Antibody Fv variants against phosphoribosylglycinamide formyltransferase

The target is a bacterial phosphoribosylglycinamide formyltransferase, possibly a single domain of it.

Target sequence: MSVSEDLKILLLKEKMTITELAALAAEKSGKPYTVFGISQKLARSSMKYDELKFLAQILGYRINFEKIEE

Starting Fv, numbered sequentially along each of its heavy (H:) and light (L:) chains: VH: QVQLQQSGPRLVRPSQTLSLTCAISGDSLSSRIIILSWIRQSPSRGLEWLGRTWLTPGGSNDYAVSVKSRITVNPDTSRNQFTLQLNSVTPEDTALYYCARKGVPESDDDKYREYWGQGTLVTVSS VL: QSALTQPASVSGSPGQSITISCTGTSSDVGYAPTLSWYQQHPDKAPKVLLYEANKRPSGVSSRFSGSKSGNTASLTISGLQAEDQADYHCSSLLSEGQRVFGGGTKLTVL

All structures and effects on binding described here are computed predictions, not laboratory measurements.

Round 1 makes H:Glu106Thr/L:Pro57Asn in the starting design. This form is predicted to grip the target more tightly and becomes the current lead. In CDR-H3, H:Glu106 has no steady contact, whereas threonine makes a backbone hydrogen bond to target Thr17 and rests against target Glu20. Removing a negative charge near that glutamate plausibly helps. Neither residue at L:57, in CDR-L2, holds a contact, but the two substitutions are not tested apart.

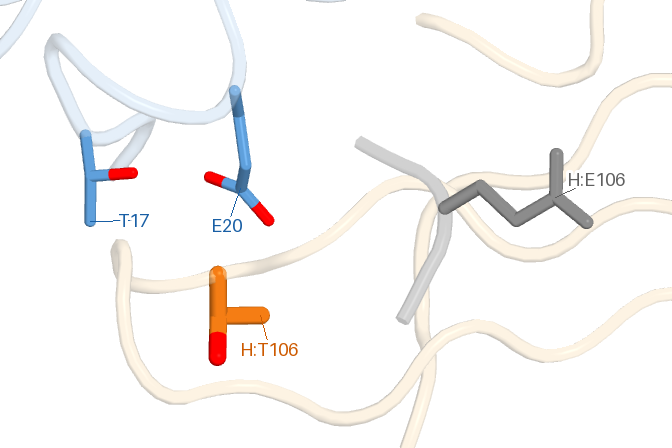
H:Glu106Thr near target Thr17 and Glu20, with the old binder laid onto the new pose, the old side chain gray, the new one orange and target residues blue. Only one of the repeated predictions is pictured each time, with dashes for its possible hydrogen bonds; the text goes by what most predictions agree on, which may be fewer bonds.

Round 2 tries H:Gly58Leu/L:Arg99Phe. Following these substitutions, the target is expected to be bound less well than by the current lead. H:Gly58 in CDR-H2 normally hydrogen-bonds to target Ile58, backbone to backbone, and L:Arg99 in CDR-L3 forms a salt bridge with target Glu27. The variant cannot be placed reliably, so a disturbed loop and a lost charge pair are only possible explanations.

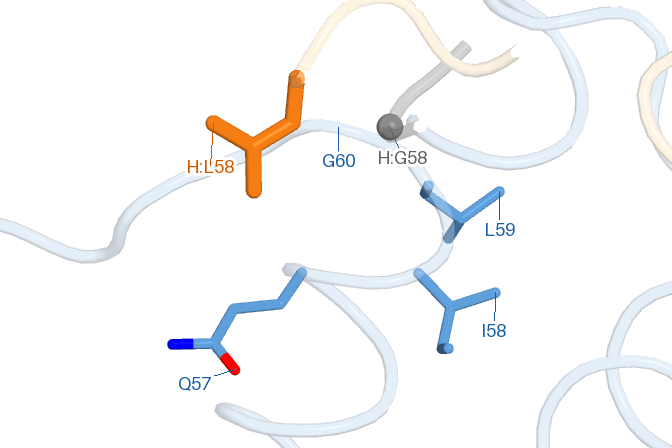
H:Gly58Leu beside target Gln57, Ile58, Leu59 and Gly60.

In round 3, H:Arg32Ser/H:Lys102Met leaves the Fv a far weaker predicted binder. H:Arg32 in CDR-H1 has no steady contact at this stage, while H:Lys102 in CDR-H3 forms a salt bridge with target Glu27. Neutral methionine cannot replace that charge, a likely cost, although the paired change and an uncertain pose leave the cause open.

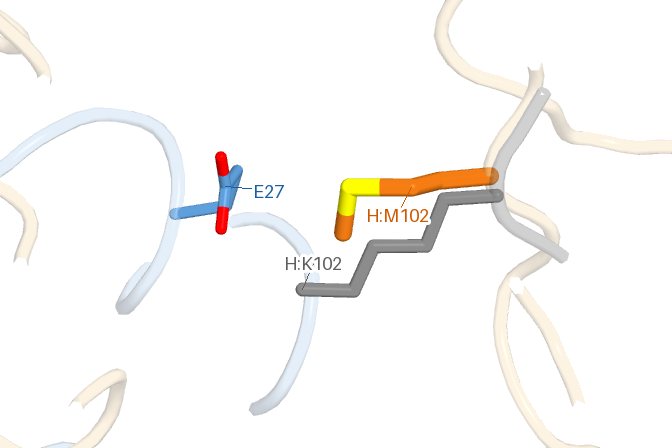
H:Lys102Met beside target Glu27.

Round 4 assesses H:Ile33Tyr. The computed verdict is a gain, and the substitution is kept. In CDR-H1, isoleucine touches target Met16, Glu20 and Leu24, and tyrosine retains Met16 and Glu20. Nearby, H:Pro57 gains contact with target Leu59. The broader ring may seat the heavy-chain loops better, though its own contacts do not explain the gain.

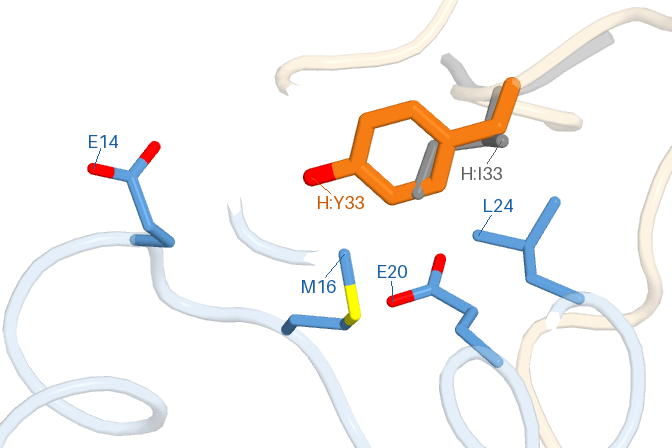
H:Ile33Tyr among target Glu14, Met16, Glu20 and Leu24.

Round 5 tries H:Trp54Phe. This form is modelled to hold the target more tightly and becomes the current lead. Both rings, in CDR-H2, lie against target Leu24, Glu27 and Lys28, and the salt bridge from framework H:Asp62 to target Lys28 is lost. The smaller ring may fit the helix surface more comfortably, but the contacts give no clear reason.

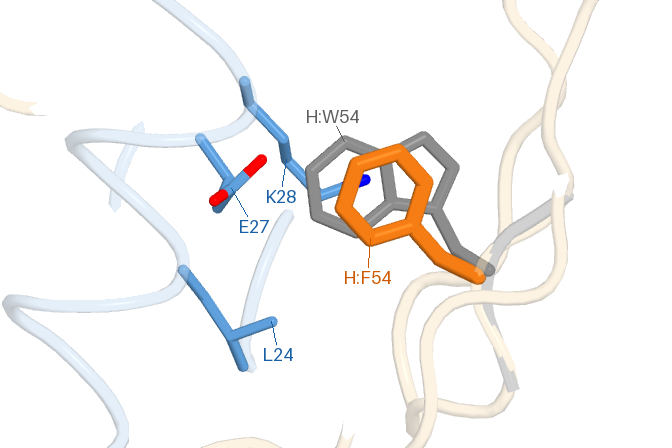
H:Trp54Phe with target Leu24, Glu27 and Lys28.

Following H:Tyr33Arg/H:Thr56Lys in round 6, predicted binding is worse than for the current lead. H:Arg33 keeps contact with target Met16, forms a salt bridge with target Glu20 and hydrogen-bonds to the backbone of target Glu14. In CDR-H2, H:Lys56 touches target Ile58 where threonine touches Leu24. Meanwhile H:Arg32, which by now engages target Glu20 and the Lys15 backbone, loses both. The adjacent arginines may compete for the same acid.

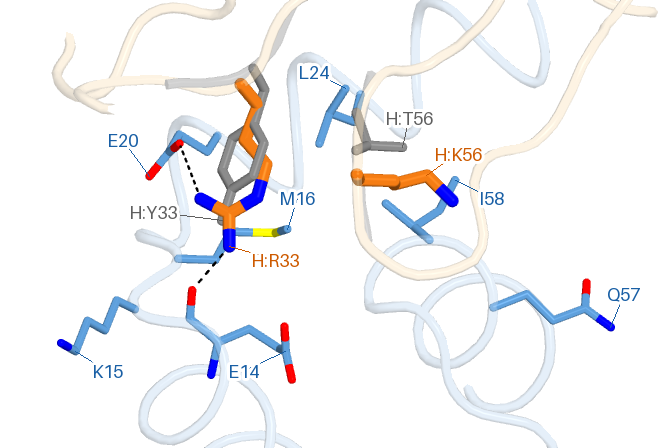
H:Tyr33Arg/H:Thr56Lys with target residues including Glu14, Met16, Glu20, Leu24 and Ile58.

In round 7, L:Leu93Ile/L:Arg99Trp makes the Fv a stronger predicted binder, and both CDR-L3 substitutions carry forward. Isoleucine, like leucine, sits against target Glu27 and Gly30. L:Arg99 by now only grazes target Glu27, and tryptophan makes no steady contact. Elsewhere, H:Lys102 settles against target Glu27 and L:Gly97 gains a backbone hydrogen bond with target Lys28. This suggests better loop positioning, for which neither substitution can be credited alone.

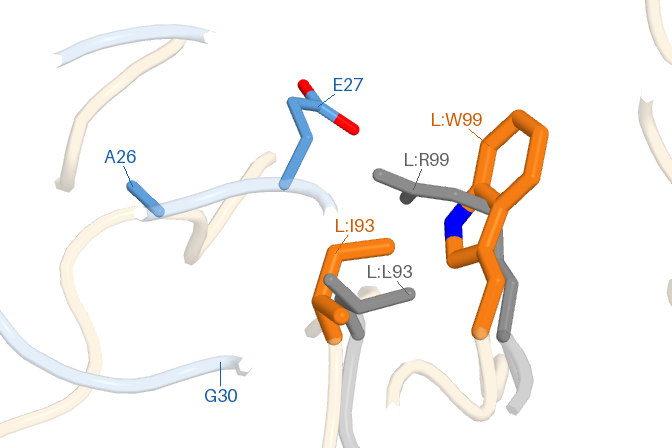
L:Leu93Ile/L:Arg99Trp near target Ala26, Glu27 and Gly30.

Round 8 assesses H:Lys102Arg/L:Ile93Val. The predicted verdict is a large loss. Arginine keeps the salt bridge to target Glu27 but not lysine's close packing, and the shorter valine reaches target Gly30 but no longer Glu27. H:Thr106 also loses its hydrogen bonds to target Thr17 and Glu20. Fit around target Glu27 appears to matter as well as charge.

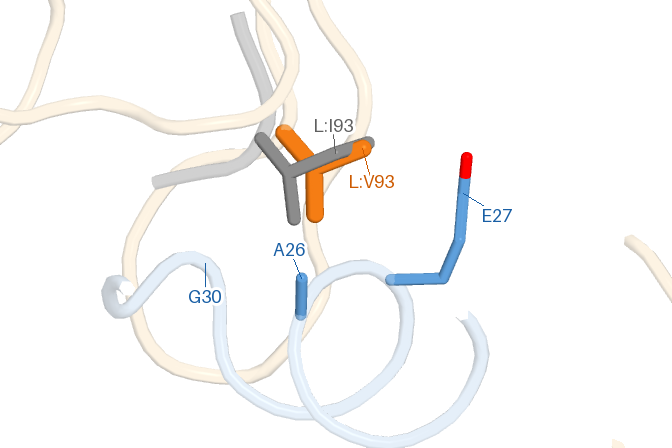
L:Ile93Val near target Ala26, Glu27 and Gly30.

Round 9 tries H:Arg32Ser/H:Pro57Asp. This form is predicted to grip the target far less tightly. In the current lead, H:Arg32 bonds to target Glu20 and the Lys15 backbone, and H:Pro57 in CDR-H2 lies against target Met16 and Leu59. The variant has no dependable pose, but removing a salt bridge and putting an acid beside hydrophobic residues could both hurt.

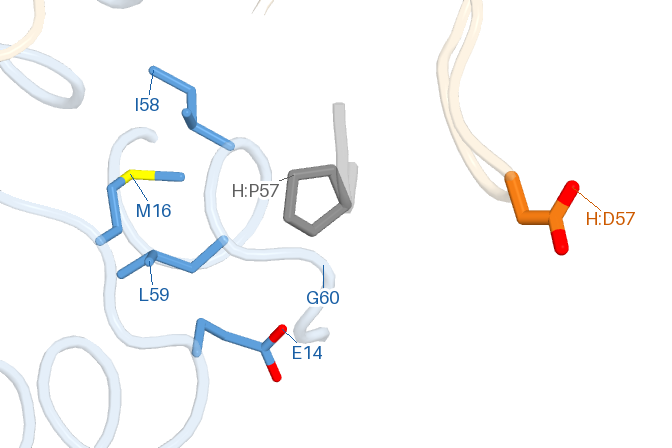
H:Pro57Asp, laid onto the earlier design's pose, near target Glu14, Met16, Ile58, Leu59 and Gly60.

Following H:Lys102Tyr/H:Pro105Tyr in round 10, the target is expected to be bound far worse than by the current lead. The pair removes the lysine charge facing target Glu27 and the compact CDR-H3 proline resting on target Thr19 and Ala23. The bulky rings may also crowd the helix, although the modelled complex is too uncertain to show it.

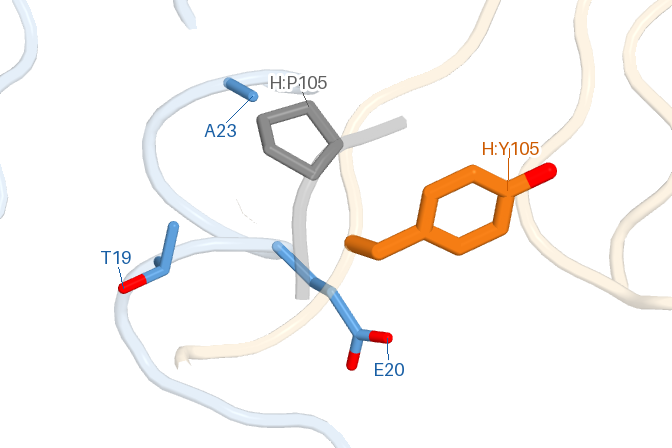
H:Pro105Tyr, laid onto the earlier design's pose, near target Thr19, Glu20 and Ala23.

In round 11, L:Ile93Arg leaves a much weaker predicted binder. Arginine preserves the contacts with target Glu27 and Gly30, adding a salt bridge to Glu27 and hydrogen bonds to the target backbone at Ala26 and Glu27. However, H:Phe54 leaves target Leu24, and H:Thr106 loses its bonds to target Thr17 and Glu20. Accommodating the long side chain seems to cost more across the interface than it earns locally.

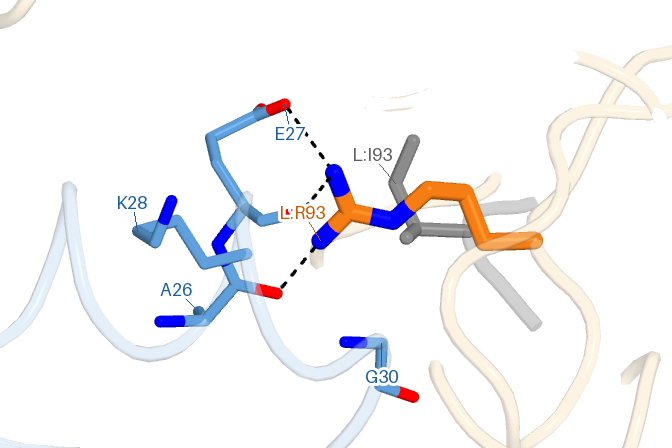
L:Ile93Arg among target Ala26, Glu27, Lys28 and Gly30.

Round 12 assesses H:Pro57Asn. The computed verdict is a large loss. Asparagine trades proline's hydrophobic contacts with target Met16 and Leu59 for a hydrogen bond to target Glu14, and neighbouring H:Gly58 loses its backbone bond to target Ile58. Proline probably supplies both a nonpolar surface and the loop shape that aligns this bond.

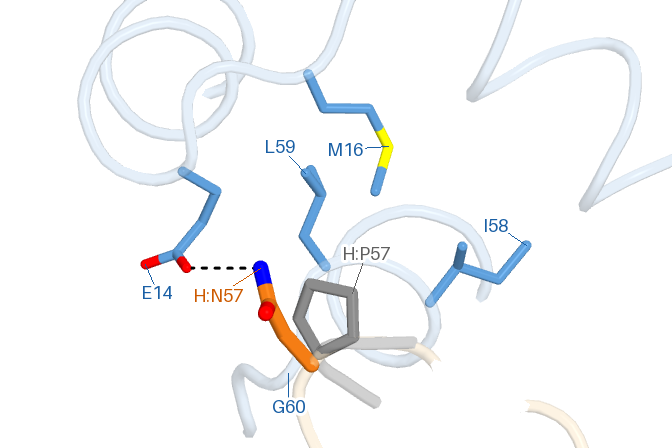
H:Pro57Asn near target Glu14, Met16, Ile58, Leu59 and Gly60.

Round 13 tries L:Leu94Pro. This form is modelled to hold the target less tightly. Either residue at this CDR-L3 position only brushes target Ser29 and Gly30, so local contacts do not explain the result. Proline's backbone constraint may shift the Fv, since H:Pro105 leaves target Thr19 and H:Thr106 loses its hydrogen bonds to target Thr17 and Glu20.

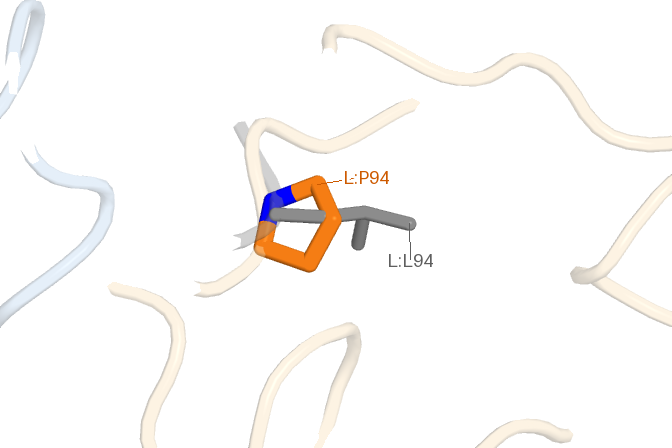
L:Leu94Pro, with no target residue close enough to be drawn.

Following H:Pro105Ile/L:Pro33Ala in round 14, predicted binding falls below that of the current lead. H:Ile105 merely skims target Glu20 and Ala23, where proline rests on Thr19 and Ala23. In CDR-L1, L:Pro33 covers target Ala26, Gly30, Lys31 and Pro32, while alanine keeps only Pro32. Both sites lose packing, and either could account for the decline.

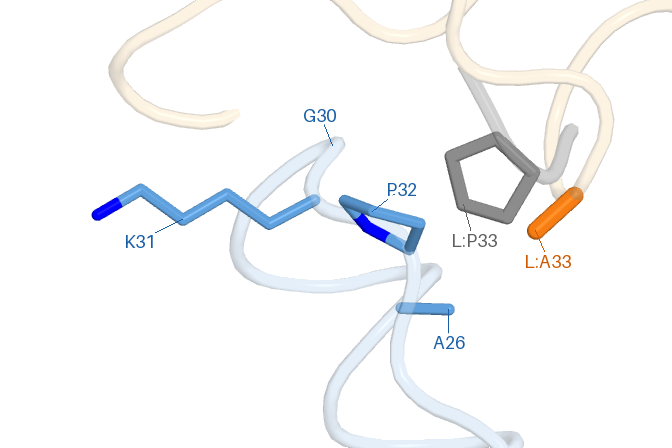
L:Pro33Ala beside target Ala26, Gly30, Lys31 and Pro32.

In round 15, H:Pro57Met/L:Ile93Gln leaves the Fv a far weaker binder in the prediction. Methionine lies against target Leu24, Lys28, Gln57 and Ile58 instead of Met16 and Leu59, and H:Gly58 again loses its backbone bond. Glutamine keeps target Gly30 but exchanges packing against target Glu27 for a hydrogen bond to its backbone. The effects are not separated, but they fit a preference for proline's shape at H:57 and a nonpolar side chain at L:93.

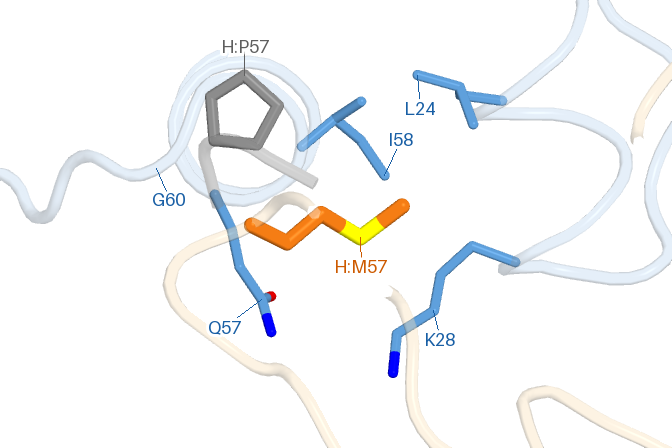
H:Pro57Met, with the old binder laid onto the new pose, near target Leu24, Lys28, Gln57, Ile58 and Gly60.

Round 16 assesses L:Tyr31Met/L:Leu94Tyr. The predicted verdict is a loss. Before and after, L:31 in CDR-L1 has only glancing contact with target Pro32, as does L:94 with target Ser29 and Gly30. H:Asp62 regains its salt bridge to target Lys28, so the contacts leave this loss unexplained.

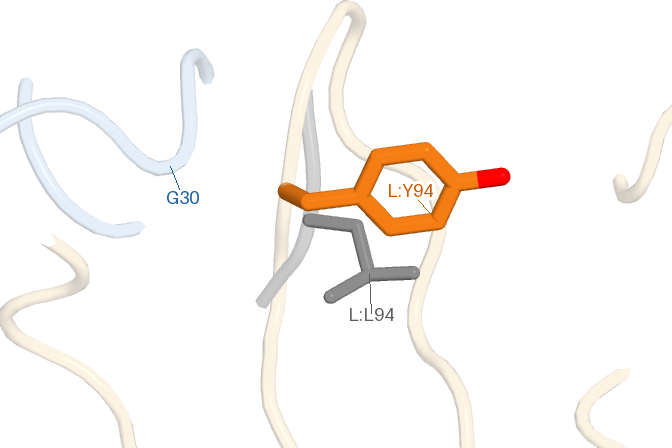
L:Leu94Tyr near target Gly30.

The best design in the series is the lead from round 7, which is predicted to bind far better than the start and has a confidently modelled interface. It carries H:Ile33Tyr/H:Trp54Phe/H:Glu106Thr/L:Pro57Asn/L:Leu93Ile/L:Arg99Trp.

Final sequence: VH: QVQLQQSGPRLVRPSQTLSLTCAISGDSLSSRYIILSWIRQSPSRGLEWLGRTFLTPGGSNDYAVSVKSRITVNPDTSRNQFTLQLNSVTPEDTALYYCARKGVPTSDDDKYREYWGQGTLVTVSS VL: QSALTQPASVSGSPGQSITISCTGTSSDVGYAPTLSWYQQHPDKAPKVLLYEANKRNSGVSSRFSGSKSGNTASLTISGLQAEDQADYHCSSILSEGQWVFGGGTKLTVL

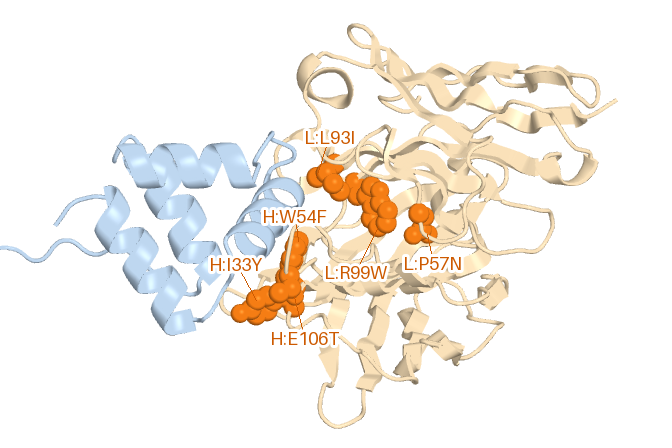
The whole final complex, with the target pale blue, the binder pale orange and side chains that differ from the start as orange spheres.

The predictions favor a binder that surrounds target Glu27 with both positive charge and close packing. H:Arg52 and H:Lys102 supply the salt bridges, while H:Ile35, H:Phe54 and L:Ile93 supply nonpolar surface. Phenylalanine is preferred to tryptophan at H:54, and it joins H:Thr56 and H:Val104 over target Leu24. Around target Glu20, the favored arrangement is a positive H:Arg32, an aromatic H:Tyr33 and a small, neutral hydrogen-bonding H:Thr106, with H:Asp108 bonding to target Thr19.

At the edges, the predictions favor compact prolines: H:Pro57 on target Met16 and Leu59, H:Pro105 on target Thr19 and Ala23, and L:Pro33 on target Ala26 and the Gly30 to Pro32 loop. H:Gly58 and L:Gly97 add backbone bonds to target Ile58 and Lys28, respectively.

Single substitutions argue against arginine at L:93, asparagine at H:57 and proline at L:94. Replacing H:Arg32, H:Gly58, H:Lys102, H:Pro105 or L:Pro33 also looks unfavorable, though that evidence comes only from pairs. Above all, the predictions disfavor a new salt bridge or hydrogen bond that comes at the expense of existing packing and backbone bonds.